# Interface substitutions in a minibinder against an actinomycete N-acetyltransferase

The target is an N-acetyltransferase from Actinomycetes, or possibly one domain of it.

Target sequence: MENEISVVDAKERSRYEALDADGNLMGFVDYALHPGVISFLHAETLPDFRGRGVAGRIAVQSLDDARALGLRVKPACPYYQDFLAKHTEYADLVDAQ

The binding site lies mostly on β-strands, which supply target residues S14, D30, Y31, A32, H34, S39, L41, H42 and K74. Loop residues A76 and C77 and helical residues R13, P78 and Q81 complete it. The binder is an 81-residue miniprotein that meets this surface with two helices.

Starting binder: SILERMLVDLDAEMQRLQRRLNELFDRLAALQARVKARGSATGAEEAEDRKTKAQIEEVERQIEANNDKQKATSDEIARLQ

The two are predicted to dock like this:
């Protein structure tokens, strides 16, 4: 049994999605994008996939992407607020508000 | 259950707020592009900029409130199980 987590930026739905090996949605993070800034609005892990690190995998990928694209980050959702407080390597991305 | 129905309703509201926020960001970007192309903003454009930014802030407050309600509701469901 494969427990792979694939994270993709589903641009047409304005969200990052975590998918299992069969393509089932495991969780997602809704975002809103404006010039130079990405706002992470709401994070959800579907019940069957809780406890497997899904939200953390999405956070790493989305923040690494934001850095690579030169975007500032606005952590509107509680998960990202907590994640950024614990993972100070991303603190430089946070939009000064 | 009632609590689970509340989460469904809160998620639907979040999706509407996300769409609204994207629309406001698009409006602001289009306005700023027009101002840049002309090299200056008219008084009407300055007023539109302020109004759009205020609307963005209000939607952001509503998103924060929605996230707070979803967490409280989810915590209560977990406590009852």
């Amino acid at each position: 049994m494969e427990n792979e987590i694939s994270v993709v930026d589903a641009k047409e739905r304005s969200r990052y999605e975590a998918l299992d090996a069969d393509g089932n949605l495991m969780g997602f993070v809704d975002y809103a994008l404006h010039p130079g800034v990405i706002s992470f609005l709401h994070a959800e892990t579907l019940p069957d996939f809780r406890g497997r690190g899904v939200a953390g995998r999405i956070a790493v990928q989305s923040l690494d992407d934001a850095r690579a694209l030169g975007l500032r980050v606005k952590p509107a959702c509680p998960y990202y607020q907590d994640f950024l407080a614990k993972h100070t390597e991303y603190a430089d991305l946070v939009d000064a508000q | 259950s009632i609590l689970e129905r509340m989460l469904v309703d809160l998620d639907a509201e979040m999706q509407r707020l996300q769409r609204r926020l994207n629309e406001l960001f698009d409006r602001l970007a289009a306005l700023q592009a027009r101002v840049k192309a002309r090299g200056s903003a008219t008084g009407a454009e300055e007023a539109e900029d302020r109004k759009t930014k205020a609307q963005i802030e209000e939607v952001e407050r509503q998103i924060e409130a929605n996230n707070d309600k979803q967490k409280a509701t989810s915590d209560e469901i977990a406590r009852l199980q």

All structures and binding outcomes described here come from computation, not measurement. Each variant is built on and compared with the baseline, the best design up to that point. Substitutions always refer to the binder.

## M14F

M14F in the binder weakens predicted binding to the target. In the starting design, M14 on helix 1 rests against target H42. With phenylalanine there, no reliable binding arrangement emerges. A rigid ring may be harder to accommodate than flexible methionine among the present neighbouring residues. The starting design remains the baseline.

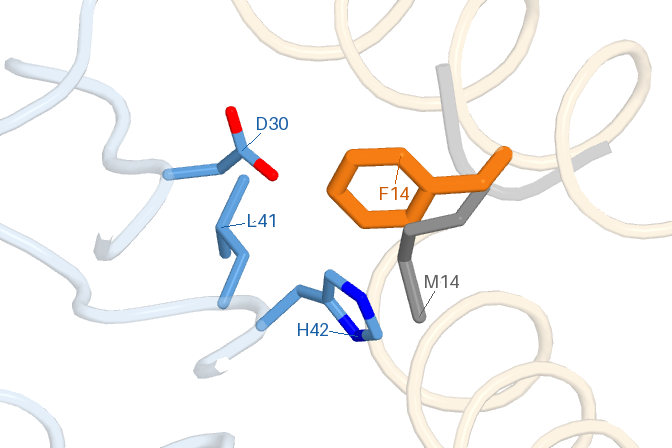
M14F beside target D30, L41 and H42, with the old side chain in gray, the new one in orange and target residues in blue. Dashes in these pictures mark polar contacts in a single prediction; the text goes by what most predictions agree on, which may be fewer bonds.

## L21K, A29Y and N67D

Against the target, the L21K, A29Y and N67D form is predicted to perform far worse than the baseline. On helix 1, L21 lies against target A32 and L41, and A29 touches target P35. On helix 2, N67 hydrogen-bonds to target H42 and the backbone of L41, and also meets P78.

The variant cannot be placed with confidence and is dropped. Putting a charge on a nonpolar patch, enlarging a small residue and removing an amide donor could each contribute.

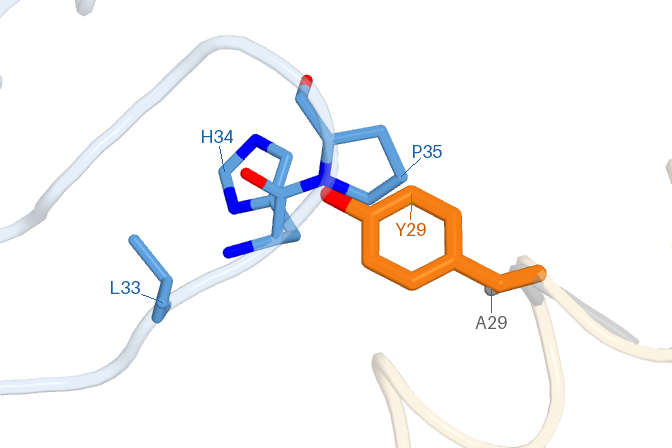
A29Y near target L33, H34 and P35, with the variant overlaid on the baseline pose.

## E60F

Given E60F, computed binding to the target drops sharply. E60 on helix 2 forms a salt bridge with target K74, which phenylalanine cannot do, and the variant has no dependable pose. The starting interface may rely on that charge pair to hold its position. The baseline keeps E60.

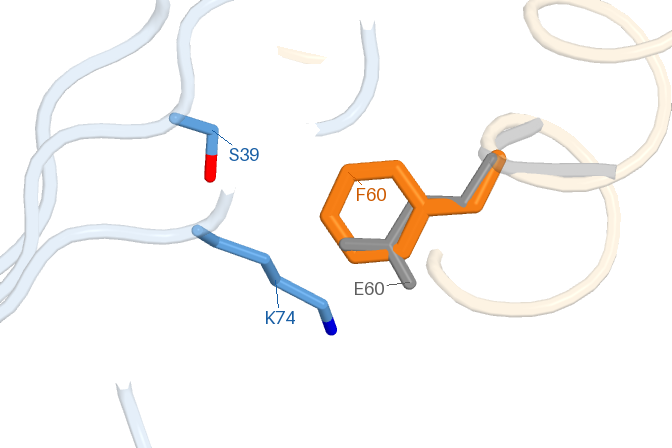
E60F near target S39 and K74, superimposed on the baseline pose.

## Q15N, E60Q and Q70F

The model suggests that Q15N, E60Q and Q70F leave affinity far lower than before. Q15 on helix 1 has no consistent target contact, and Q70 on helix 2 only grazes target H42. E60Q preserves side-chain size but removes the charge that pairs with target K74. That loss is a plausible cause, although the variant's placement is uncertain and the three effects cannot be separated. None is retained.

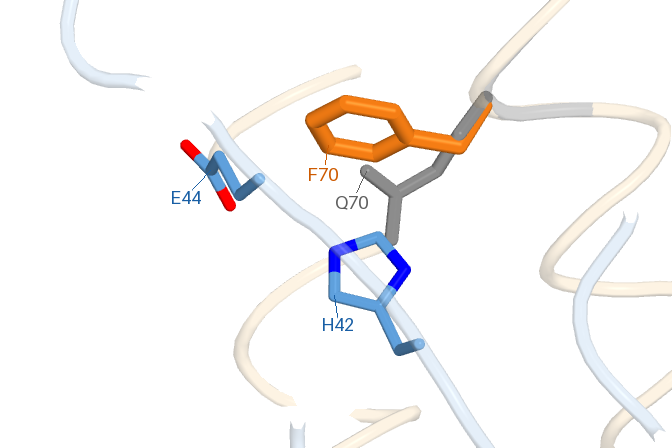
Q70F near target H42 and E44, overlaid on the baseline pose.

## N22Q and E60Q

The model output for N22Q with E60Q is severely impaired binding. N22 on helix 1 touches target A32, and glutamine lengthens it by one methylene, while E60Q again removes the salt bridge to target K74. No clear complex results, and the pair is dropped. All variants so far that neutralize position 60 fare badly, suggesting that the starting design depends on this charge.

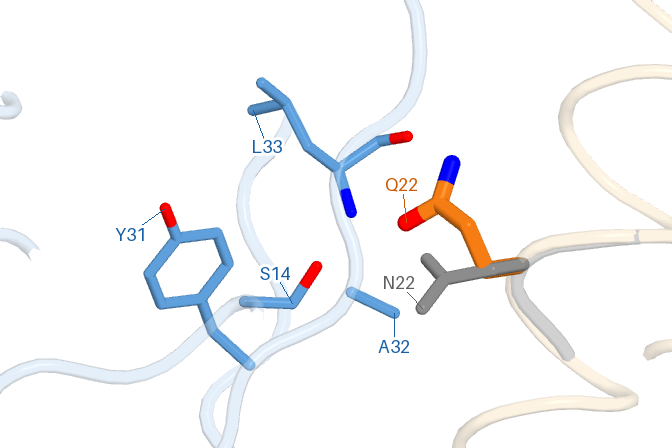
N22Q near target S14, Y31, A32 and L33, placed on the baseline pose.

## Q18L, F25D and A29M

After Q18L, F25D and A29M, predicted affinity roughly holds. In the baseline, Q18 on helix 1 hydrogen-bonds to the backbone of target S14 and Y31 and lies against D30 and L41. Further along that helix, F25 covers target A32 and H34, and A29 meets target P35.

The variant adopts a different pose. L18 contacts target P78 and Y79, D25 hydrogen-bonds to target Y79 and the G56 backbone, and M29 touches target G56 and V60. The similar outcome therefore does not show that the original site tolerates these side chains. The baseline is unchanged.

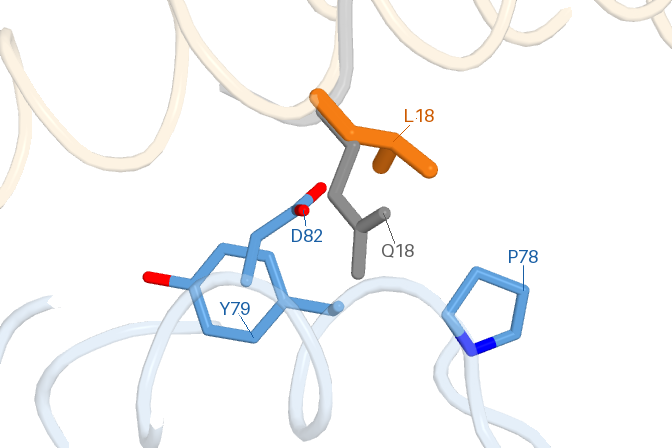
Q18L near target P78, Y79 and D82, with the previous binder overlaid on the new pose.

## F25W and N67L

F25W and N67L in the binder greatly weaken modelled binding. Tryptophan enlarges the ring that meets target A32 and H34. Leucine resembles asparagine in size but cannot reproduce its hydrogen bonds to target H42 and the L41 backbone. Their loss is a reasonable suspect, though there is no trustworthy pose to confirm it. The pair is set aside.

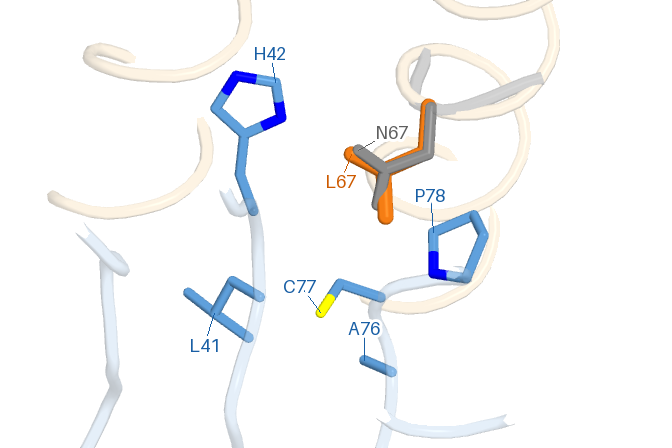
N67L near target L41, H42, A76, C77 and P78, superimposed on the baseline pose.

## M14F and Q70R

The form carrying M14F and Q70R is expected to perform far worse against the target than the baseline. Both original residues adjoin target H42, Q70 only marginally, and the variant finds no well-defined position. Because the decline exceeds that of M14F alone, arginine probably adds a penalty, perhaps through bulk or charge near the histidine. The baseline stands.

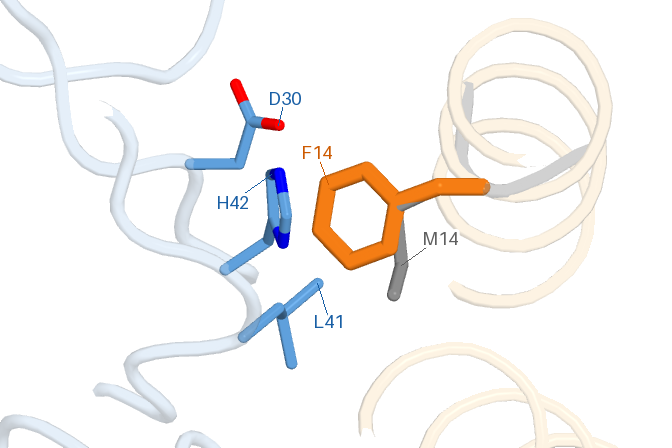
M14F near target D30, L41 and H42, with the double variant laid on the baseline pose.

## L21F and F25V

With L21F and F25V, predicted binding falls steeply. L21 and F25 sit one helical turn apart and share target A32, reaching target L41 and H34 respectively. The substitutions shift bulk from position 25 to 21, and the resulting complex is uncertain. Both side chains remain hydrophobic, so shape seems to matter here as well. Neither is kept.

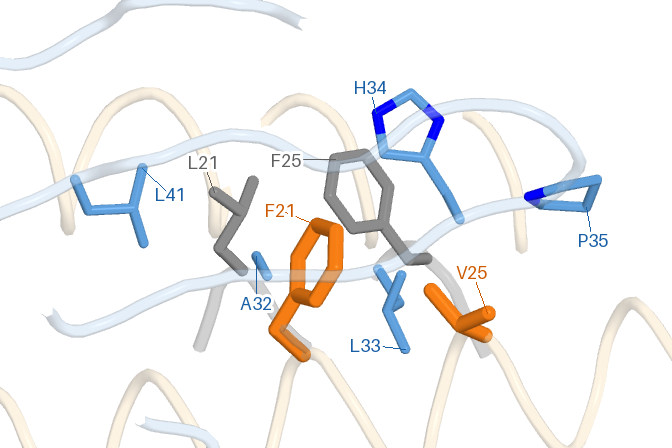
F25V and L21F beside target A32, L33, H34, P35 and L41.

## M14F, Q18K and F25W

The model suggests that M14F, Q18K and F25W leave affinity higher than before. F14 spreads over target D30, L41 and H42, where methionine reaches only H42. K18 forms a salt bridge with target D30 and stays against L41, while its backbone hydrogen bonds move from target S14 and Y31 to R13 and S14. W25 hydrogen-bonds to target H34 and lies against H34 and P35, leaving A32.

Elsewhere, binder N67 gains contact with target C77, while binder N22 and A29 lose target A32 and P35 respectively. Since M14F is harmful alone, its effect appears to depend on its partners; the new charge pair may steady a pose in which the ring fits. No single substitution can be credited, and all three enter the new baseline.

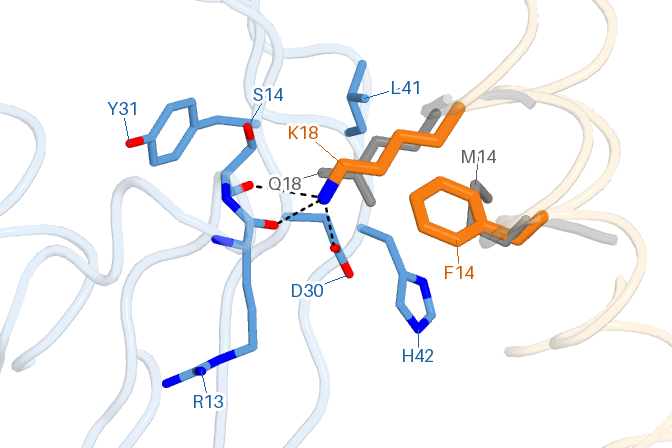
Q18K and M14F beside target R13, S14, D30, Y31, L41 and H42.

## N67H

For N67H, the model reports strongly impaired binding. N67 hydrogen-bonds to target H42 and the L41 backbone while tucked against C77 and P78. Histidine can also donate and accept hydrogen bonds, yet it yields no reliable pose. Its larger ring probably cannot match the geometry of the compact amide. N67 stays.

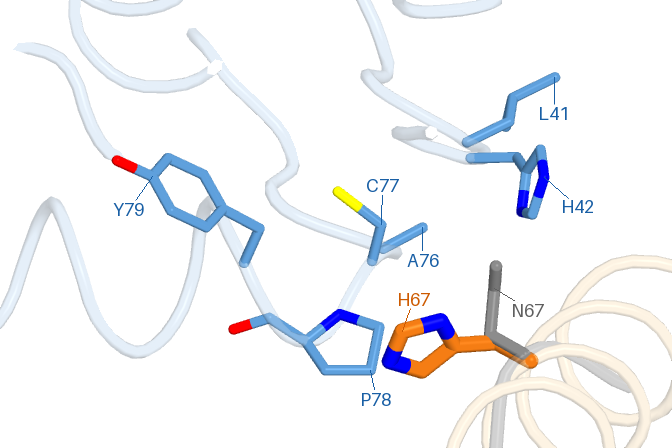
N67H near target L41, H42, A76, C77, P78 and Y79, overlaid on the baseline pose.

## L21K and N67D

As a result of L21K and N67D, computed affinity decreases greatly. Lysine brings a charge to where L21 meets the nonpolar target L41. Aspartate keeps the shape of N67 but cannot donate a hydrogen bond to a backbone carbonyl, such as that of target L41. Either could explain why no convincing complex is obtained, and both are discarded.

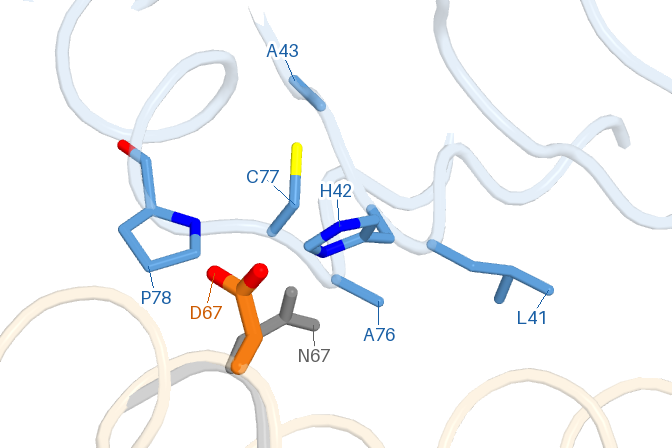
N67D near target L41, H42, A43, A76, C77 and P78, placed on the baseline pose.

## W25T and E60F

W25T and E60F in the binder strengthen predicted binding. T25 still touches target H34 but gives up the hydrogen bond to it and the contact with P35. F60 exchanges the salt bridge for packing across target S39, L41, K74 and A76, and binder E64 also comes to touch target A76.

E60F alone is very damaging in the starting design, so context matters. Possibly the bridge between binder K18 and target D30 now secures the pose, freeing position 60 to cover nonpolar surface; the smaller residue at 25 may also help. Both substitutions join the baseline.

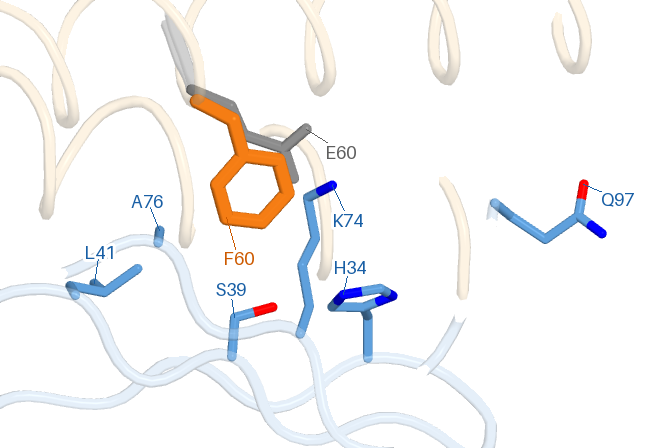
E60F beside target H34, S39, L41, K74, A76 and Q97.

## A29F and E64R

Against the target, the A29F and E64R form performs far worse than the baseline in the model. A29 only brushes target P35, and E64 on helix 2 rests on target A76. Both replacements are larger, and one reverses a charge. The variant's pose is unresolved, and these light contacts do not explain so large a loss. The pair is not carried forward.

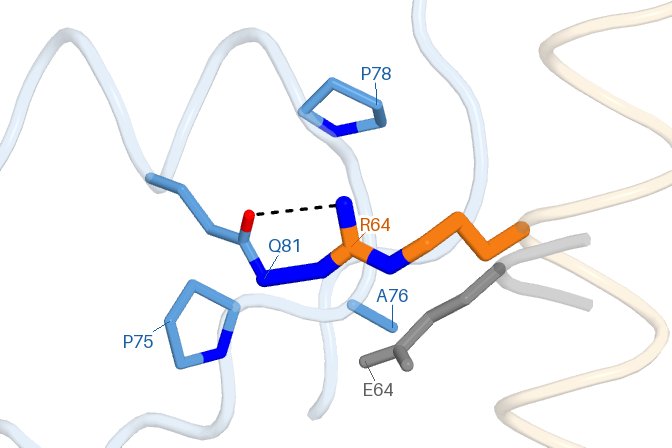
E64R beside target P75, A76, P78 and Q81.

## L21V and I63W

Modelled binding, given L21V and I63W, drops heavily. L21 on helix 1 and I63 on helix 2 converge on target L41, with the former also touching target A32. Valine shortens one side of this hydrophobic cluster and tryptophan may overfill the other, though no firm placement is available to check. The baseline retains both original residues.

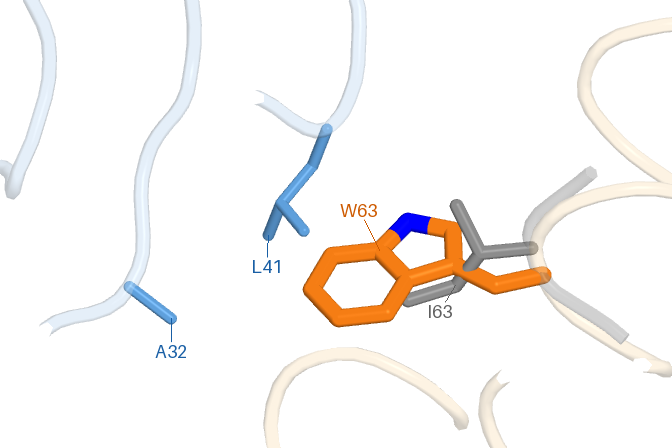
I63W near target A32 and L41, superimposed on the baseline pose.

## K18Q and F60S

The model suggests that K18Q and F60S leave affinity much lower than before. Glutamine cannot maintain the salt bridge to target D30, and serine is too small to span target S39, L41, K74 and A76. The variant has no credible pose and is dropped. Q18 is compatible with the starting design, where E60 is present, so the loss may reflect weakening an anchor on each helix at once.

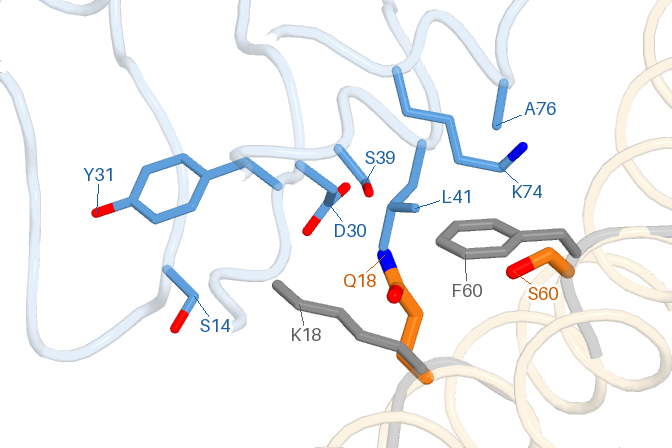
K18Q and F60S near target S14, D30, Y31, S39, L41, K74 and A76, overlaid on the baseline pose.

## T25Y

The model output for T25Y is improved binding. Tyrosine contacts target H34, as threonine does, while binder E64 loses its contact with target A76. The contacts alone do not explain the gain. An aromatic ring may cover the histidine more fully, and tyrosine generally suits a helix better than β-branched threonine. T25Y is retained.

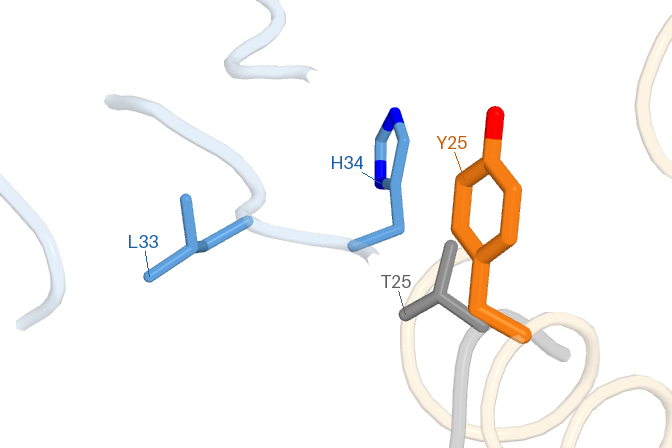
T25Y beside target L33 and H34.

## The best design and what the target favors

The best design carries M14F, Q18K, F25Y and E60F relative to the start. It is predicted to bind far better than the starting design, with a confidently modelled interface.

Final binder: SILERMLVDLDAEFQRLKRRLNELYDRLAALQARVKARGSATGAEEAEDRKTKAQIEEVFRQIEANNDKQKATSDEIARLQ

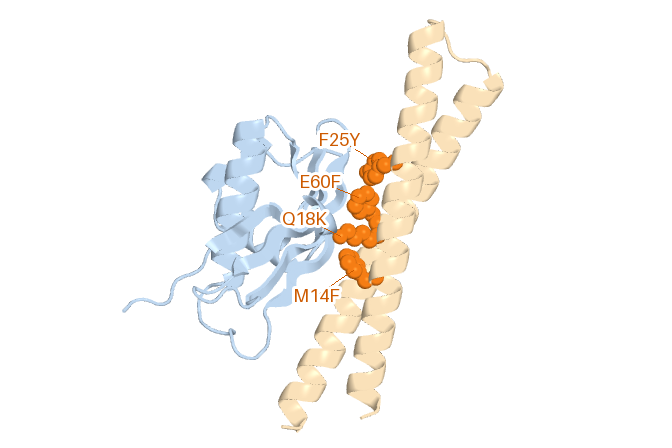
The final complex, with the target in pale blue, the binder in pale orange and side chains that differ from the start as orange spheres.

The predictions favor a hydrophobic cluster around target L41, built from binder F14, L21, F60 and I63, together with two polar anchors. One is a lysine at 18 that pairs with target D30 and reaches the backbone of R13 and S14. The other is an asparagine at 67 that hydrogen-bonds to target H42 and the L41 backbone. At position 25, tyrosine is preferred to threonine against target H34. The phenylalanines at 14 and 60 are conditional: each lowers predicted binding alone in the starting design, and they appear in improved designs only alongside K18 and a change at 25.

The predictions argue against replacing N67, and against neutralizing E60 without support elsewhere in the interface. They also disfavor charge or altered size at 21, tryptophan at 63, arginine at 64 and bulky aromatic side chains at 29 or 70, although that evidence comes only from combined substitutions.